Substitutions in a minibinder against a Nitrospina carrier domain protein

The target was a carrier domain-containing protein from Nitrospina sp., possibly a single domain of it. The site was a largely hydrophobic patch of helices and loops with acidic residues around it, and the binder was a 74-residue minibinder with two helices.

Target sequence: MSNVEIDREKIVSELIHFFQTEFPNPGIELTRTSDLPSLFLIDSLRVLTTVIHLEQQFGISLVESDINADIFQNIESLTNFVLTKLSTT

Starting binder: NNLSKSEIFEIIFSIAKRGFSRYKKLMKEIVLRKLEEEEEEEEEEEEEEEEKKIIEEVKKEVKKDEEFLEALLN

In silico complex, binder last:
């Protein structure tokens, strides 16, 4: 397994843990493709909390254009975004 | 008064964007204040406390924005 694949799996795991602990949704199994806007990011406070967490946990910087439903669609899209930000620092 | 799911998500993300911009502005003001006042670097614990206060203030502002929009839509 390459270093990039190891980093991807770690990021996926950390994001799943974050959503499960900060926004508990009992009875919902959170997977890489679960729809975050409808299941977890149901209000603006949750979106803001997630954005700040991404910056703090991964040491990346977001701009306003990064805060959109496409990037925040699911764990897979967020993981790809984090990897992209990390590769450009 | 019937908004689609897409329109609701656009509003949710728009409010979050505004809150994030406010958060970044406040964090930048702290950095500029320290530079202008020629203060020694604060201890790590104090810096974490300042950031937590900013986050809580911005969260209150975002919550108020949401409540205002919900009142207008109902």
């Amino acid at each position: 397994m390459s270093n990039v694949e190891i980093d991807r799996e770690k990021i996926v795991s950390e994001l799943i843990h974050f959503f499960q602990t900060e926004f508990p949704n009992p009875g919902i199994e959170l997977t890489r493709t679960s729809d975050l806007p409808s299941l977890f990011l149901i209000d603006s406070l949750r979106v803001l909390t997630t954005v700040i967490h991404l910056e703090q946990q991964f040491g990346i910087s977001l701009v306003e254009s990064d805060i959109n439903a496409d990037i925040f669609q699911n764990i897979e899209s967020l993981t790809n975004f984090v990897l992209t930000k990390l590769s450009t620092t | 008064n019937n908004l689609s799911k897409s329109e609701i998500f656009e509003i949710i993300f728009s409010i979050a964007k505004r809150g994030f911009s406010r958060y970044k502005k406040l964090m930048k003001e702290i950095v500029l204040r320290k530079l202008e006042e020629e203060e020694e670097e604060e201890e790590e614990e104090e810096e974490e406390e300042e950031e937590k206060k900013i986050i809580e203030e911005v969260k209150k502002e975002v919550k108020k924005d949401e409540e205002f929009l919900e009142a207008l839509l109902n």

All structures were computed, and each reported effect rested on a prediction rather than a measurement. Each candidate was built on the best design so far, called the parent, and compared with it. Substitutions always refer to the binder.

1. F9L + I12W + Y23M. In the first helix, Phe9 had rested on target Pro37 and Ser38, Ile12 on target Asp43 and Ser44, and Tyr23 on target Ile52. There was reason to expect much weaker binding. No reliable pose emerged. Tryptophan may have been too bulky beside target Ser44, but the substitutions were not separated.

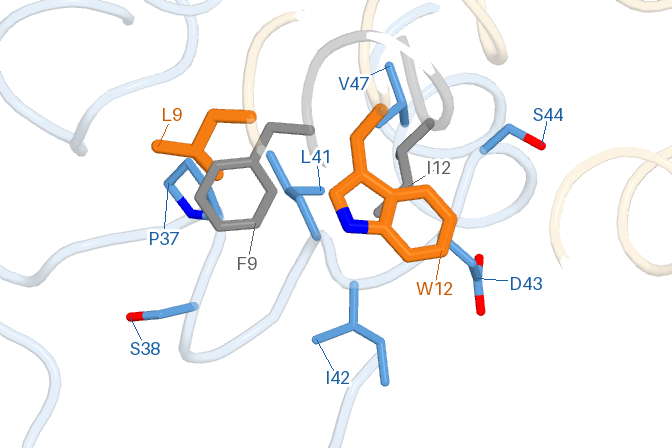
I12W and F9L near target Pro37, Ser38, Asp43 and Ser44, with old side chains gray, new ones orange and target residues blue. The close-ups each come from a single predicted structure, whose polar contacts are dashed; the description keeps to bonds found in a majority of the models.

2. K17R + V58I + K59L. Lys17 had touched target Ile67, while in the second helix Val58 had grazed target Leu48 and Lys59 had met target Leu45. The variant's predicted grip was about as tight as before. Arg17 reached target Glu64 and hydrogen-bonded to the Ile67 backbone, and Leu59 added target Leu48, with no evident net benefit.

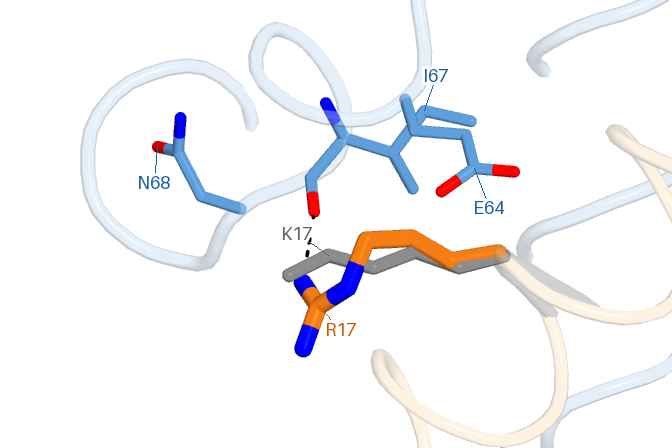
K17R beside target Glu64, Ile67 and Asn68.

3. I12H. Ile12 had lain against target Asp43 and Ser44, with a backbone hydrogen bond to the latter. All told, the variant was predicted to bind about the same. Histidine added hydrogen bonds to target Ser44 and the Ile42 backbone, but binder Glu66 lost one to Ser44, so the changes may have cancelled.

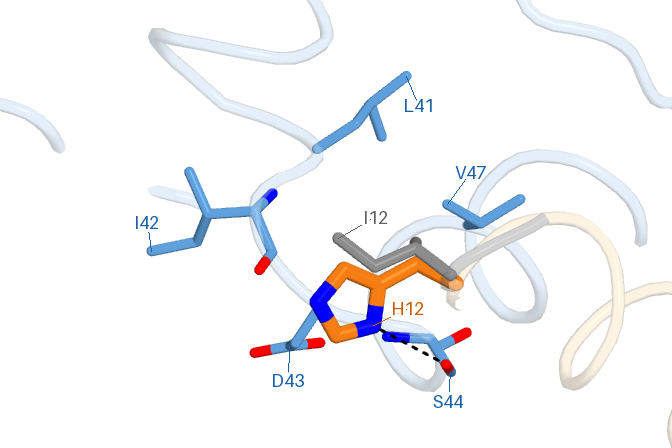
I12H beside target Ile42, Asp43 and Ser44.

4. I15N + F20H + Y23M. Ile15 had touched target Ser44, Tyr23 had touched target Ile52, and Phe20 had sat among target Leu48, Val51, Glu55, Leu62, Val63 and Ile67. The binder showed a large loss in predicted affinity. It could not be placed with confidence. A smaller, polar histidine probably suited that mostly hydrophobic pocket poorly, though the other substitutions may have contributed.

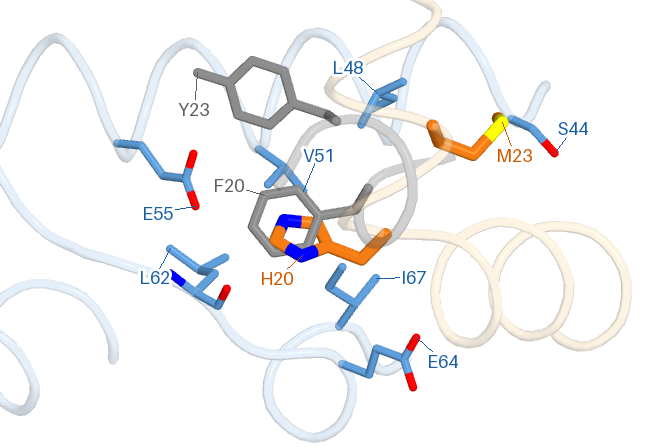
F20H and Y23M with target Leu48, Val51, Glu55, Leu62 and Ile67.

5. F9Y + K17R + K24Y. Phe9 had contacted target Pro37 and Ser38, Lys17 had contacted target Ile67, and Lys24 had formed a salt bridge with target Glu55. Against the parent, the variant was predicted to bind far more weakly. Tyr9 hydrogen-bonded to target Asp35 and Tyr24 to Glu55, but the salt bridge was gone and binder Tyr23 left target Ile52. Since K17R had been tolerated in candidate 2, the tyrosines were the likelier cause.

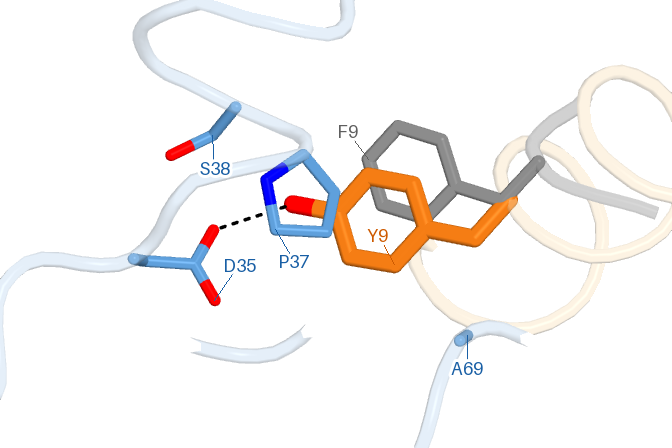
F9Y near target Asp35, Pro37 and Ser38.

6. F13L. Phe13 had nestled among target Val47, Ile67, Asn68, Ala69 and Phe72. Binding was expected to be neither stronger nor weaker. Leucine gave up Ile67 and Phe72, while binder Phe9 picked up target Leu41, Ala69 and Phe72, apparently compensating for its smaller neighbor.

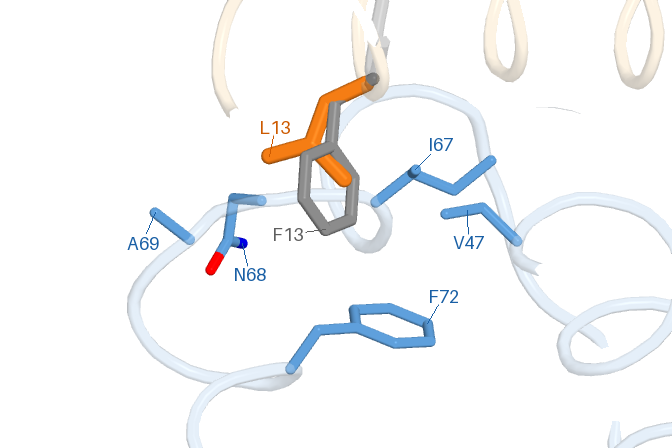
F13L among target Val47, Ile67, Asn68, Ala69 and Phe72.

7. F9W + A16R + F20I. Phe9 had lain on target Pro37 and Ser38, Ala16 against target Ser44 and Val47, and Phe20 in the pocket around target Val51. The modelled grip was far looser than before. No dependable complex was obtained. Arginine may not have fitted the alanine's space, and isoleucine may have underfilled the pocket.

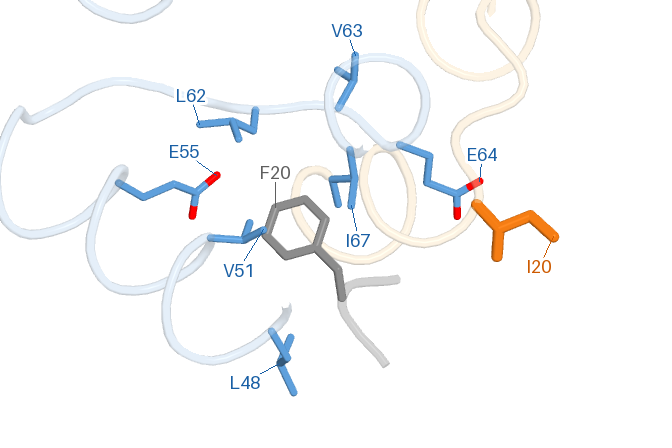
F20I laid onto the parent's pose, with target Leu48, Val51, Leu62 and Ile67.

8. I12H + K17R + E66Q. Ile12 had touched target Asp43 and Ser44, and Lys17 target Ile67. Glu66, in the second helix, had hydrogen-bonded to target Ser44 while sitting near the like charge of Asp43. All told, the variant was predicted to bind more strongly, and it became the parent. His12 bonded to target Ser44, Arg17 to the target Ile67 backbone, and Gln66 to the backbone of target Ser44 and Leu45. Glutamine plausibly relieved repulsion while preserving hydrogen bonding, although E66Q was never tried alone.

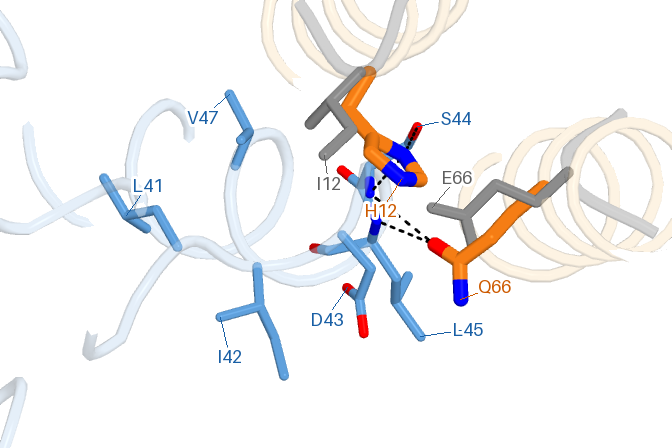
I12H and E66Q around target Asp43, Ser44 and Leu45.

9. S6A + F9W + S21R. Ser6 had made no steady contact, Phe9 had touched target Pro37 and Ser38, and Ser21 had hydrogen-bonded to target Glu64. The binder showed a loss in computed affinity. Trp9 kept only Pro37, and Arg21 formed a salt bridge with Glu64. An exposed salt bridge can repay little of the cost of ordering a long side chain, but the cause remained uncertain.

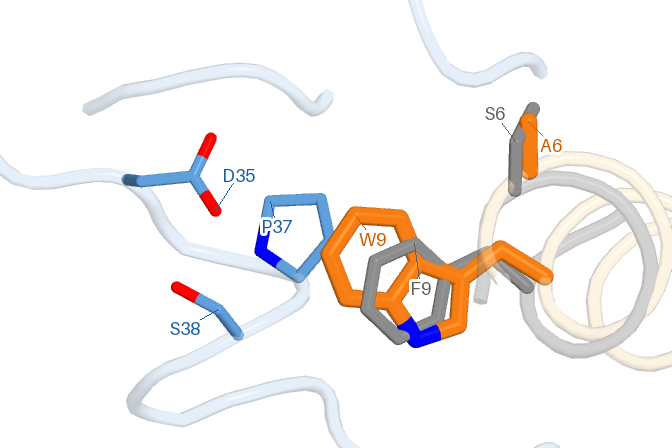
F9W and S6A with target Asp35, Pro37 and Ser38.

10. E41N. Glu41 lay in the glutamate-rich loop between the binder's helices, without lasting target contact. Compared with the parent, the variant was predicted to bind more tightly, and it was carried forward. Asn41 also stayed off the target, so contacts did not explain the gain. An effect on the loop's conformation was possible.

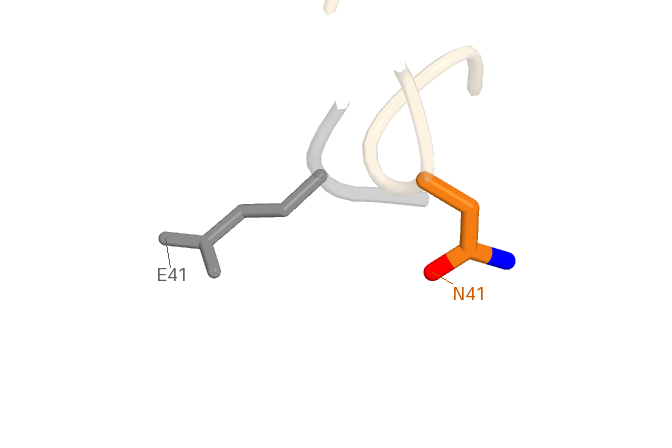
E41N, with no target residue close enough to draw.

11. F68A. Phe68, late in the second helix, had not engaged the target. There was reason to expect essentially unchanged binding. Alanine did not engage it either, suggesting that the ring was dispensable.

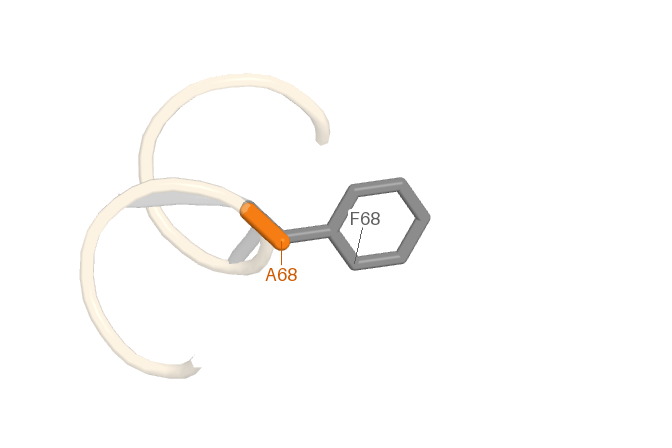
F68A, with no target residue within drawing range.

12. F13L + S21R + I55T. Phe13 had occupied the patch around target Val47 and Phe72, Ser21 had bonded to target Glu64, and Ile55 had leaned on target Ile52. The predicted grip was looser than before. Leu13 lost Phe72, Arg21 paired with Glu64, and Thr55 only brushed Ile52. Binder Glu51 also lost its hydrogen bond to target Gln56. A weaker hold by the second helix may have contributed.

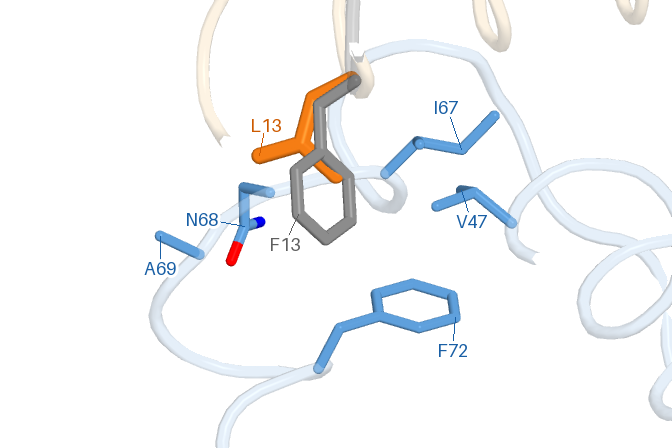
F13L with target Val47, Ile67, Ala69 and Phe72.

13. F13L + S21R + E43H. Phe13 and Ser21 had held the same contacts, while Glu43 sat in the binder's loop, clear of the target. All told, the variant was predicted to bind more weakly. Leu13 again lost target Phe72, Arg21 paired with target Glu64, and His43 found no partner. F13L alone had been neutral in an earlier parent, which cast suspicion on the recurring S21R.

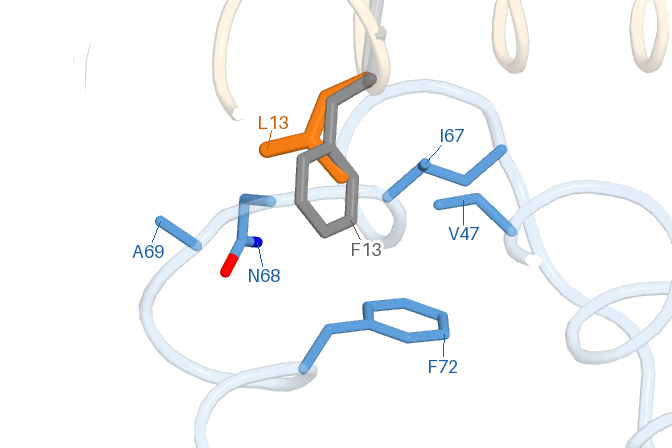
F13L near target Val47, Asn68, Ala69 and Phe72.

14. F13L + S21R + V58A. Phe13 and Ser21 started as before, and Val58 had only skimmed target Leu48. The binder showed a loss in modelled affinity. Leu13 and Arg21 behaved as in the previous candidate, and Ala58 remained marginal. The repeated result pointed toward the shared substitutions.

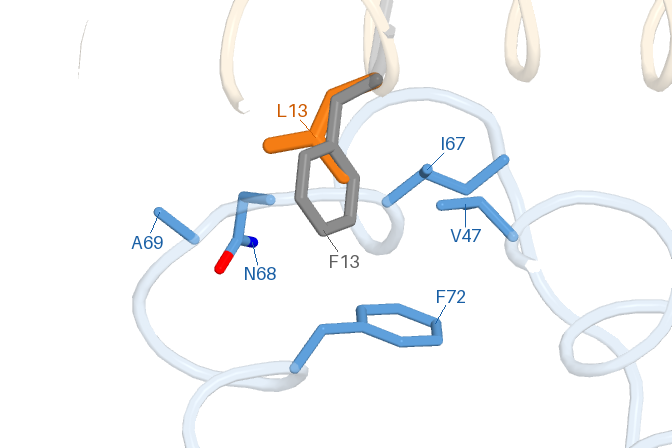
F13L facing target Val47, Ile67, Asn68 and Phe72.

15. F9W + F13L + L69F. Phe9 had touched target Pro37 and Ser38, Phe13 the patch around target Val47 and Phe72, and Leu69 nothing consistently. Set against the parent, the variant was predicted to bind more tightly, and it became the new parent. Trp9 spread across target Pro37, Leu41 and Val47, Leu13 kept target Val47, Asn68 and Ala69, and Phe69 stayed off the interface. Binder Lys24 and Gln66 gained hydrogen bonds to target Ser61 and Asp43, respectively. Leucine, one helical turn away, may have made room for tryptophan, which had reached only Pro37 when paired with Phe13 in candidate 9. A role for L69F was not excluded.

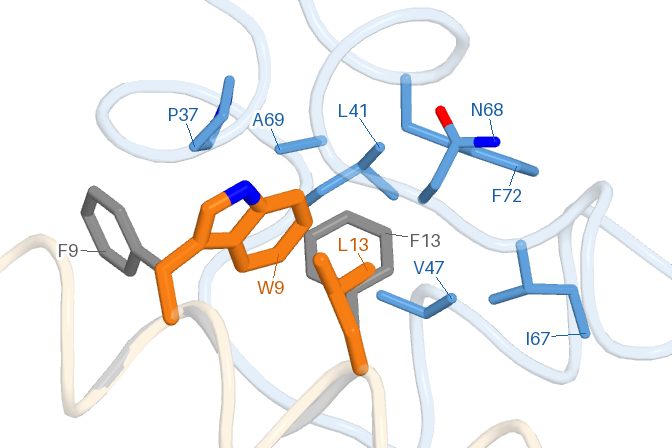
F13L and F9W with target Pro37, Leu41, Val47 and Ala69.

16. S21R + L32A + E47K. Ser21 had hydrogen-bonded to target Glu64, while Leu32 and Glu47, in opposite helices, had no stable target contact. There was reason to expect much weaker binding. Arg21 again formed its salt bridge, and the other positions remained uninvolved. Contacts did not account for so large a drop, though losing Leu32 might have loosened the binder's own fold.

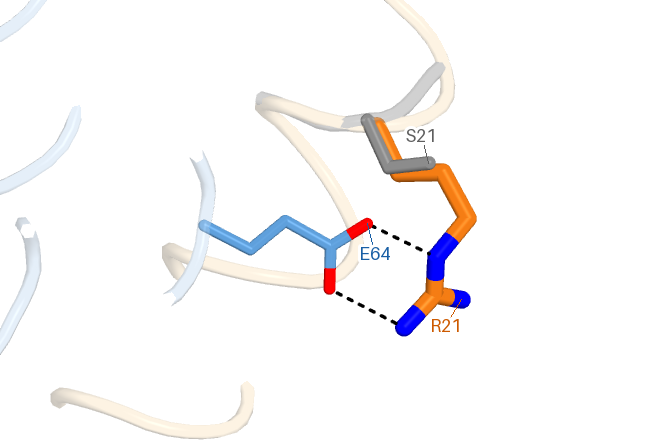
S21R beside target Glu64.

17. E67D. Glu67, next to binder Gln66, had no persistent target contact. The predicted grip was no tighter or looser than before. Aspartate kept the charge and likewise stayed off the target, which probably explained the tolerance.

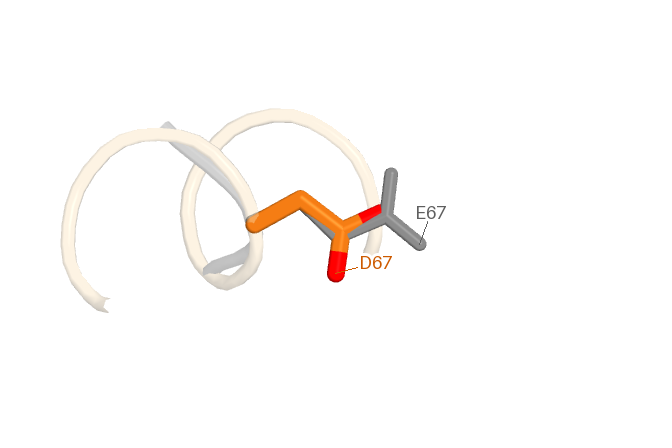
E67D, with no target residue near enough to show.

18. E39L. Glu39 lay in the binder's loop and had not held on to the target. All told, the variant was predicted to bind more weakly. Leucine gained no contact, leaving the loss unexplained. Set beside E41N, it suggested that simply removing loop charge was not enough.

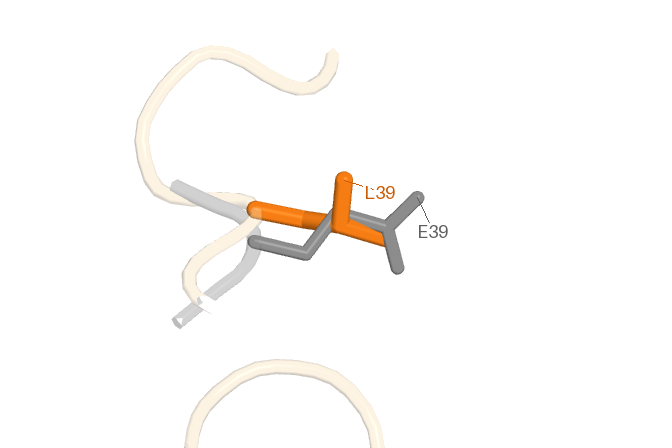
E39L, with no target residue in range.

19. S6A + E51A + F68A. None of these residues had steady target contact in the parent, although Glu51 had bonded to target Gln56 in earlier designs. The binder showed approximate parity with the parent in predicted affinity. The alanines made no contacts, suggesting that these side chains mattered little.

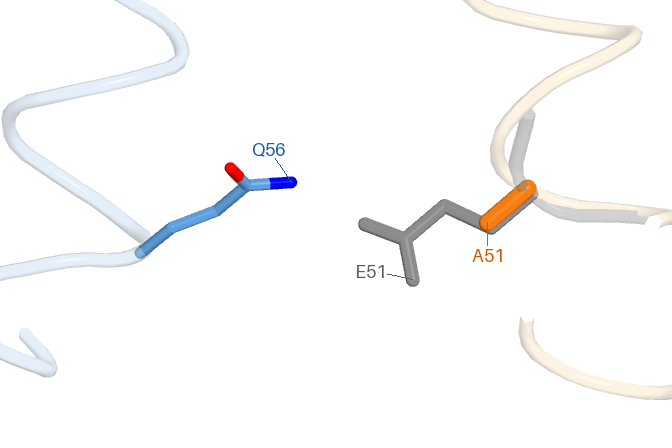
E51A near target Gln56.

The best design was candidate 15, which carried F9W + I12H + F13L + K17R + E41N + E66Q + L69F. It had a confidently modelled interface and was predicted to bind far more strongly than the starting binder.

Final binder: NNLSKSEIWEIHLSIARRGFSRYKKLMKEIVLRKLEEEEENEEEEEEEEEEKKIIEEVKKEVKKDQEFFEALLN

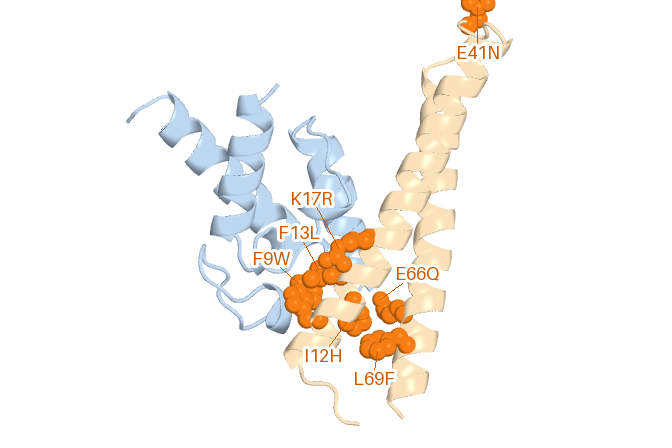
The final complex, with the target pale blue, the binder pale orange and side chains that differ from the start as orange spheres.

The predictions favored a hydrophobic face on the binder's first helix: Trp9 paired with the smaller Leu13 around target Val47, a compact Ala16, Phe20 in the pocket around target Val51, and Tyr23 on target Ile52. In the second helix, Ile55, Lys59 and Val62 covered target Ile52, Leu45 and Leu48. Around this core, they favored hydrogen-bonding His12 and neutral Gln66 at target Asp43 and Ser44, Arg17 and a small Ser21 near target Glu64, and a positive Lys24 at target Glu55. Asparagine was preferred to glutamate at loop position 41.

The changes to avoid, on these predictions, were leucine at binder position 39 and, less certainly because they came only in combinations, bulky residues at 12 or 16, replacement of Phe20, Tyr23 or Lys24, and arginine at 21. Every candidate with Arg21 lost predicted affinity despite its new salt bridge.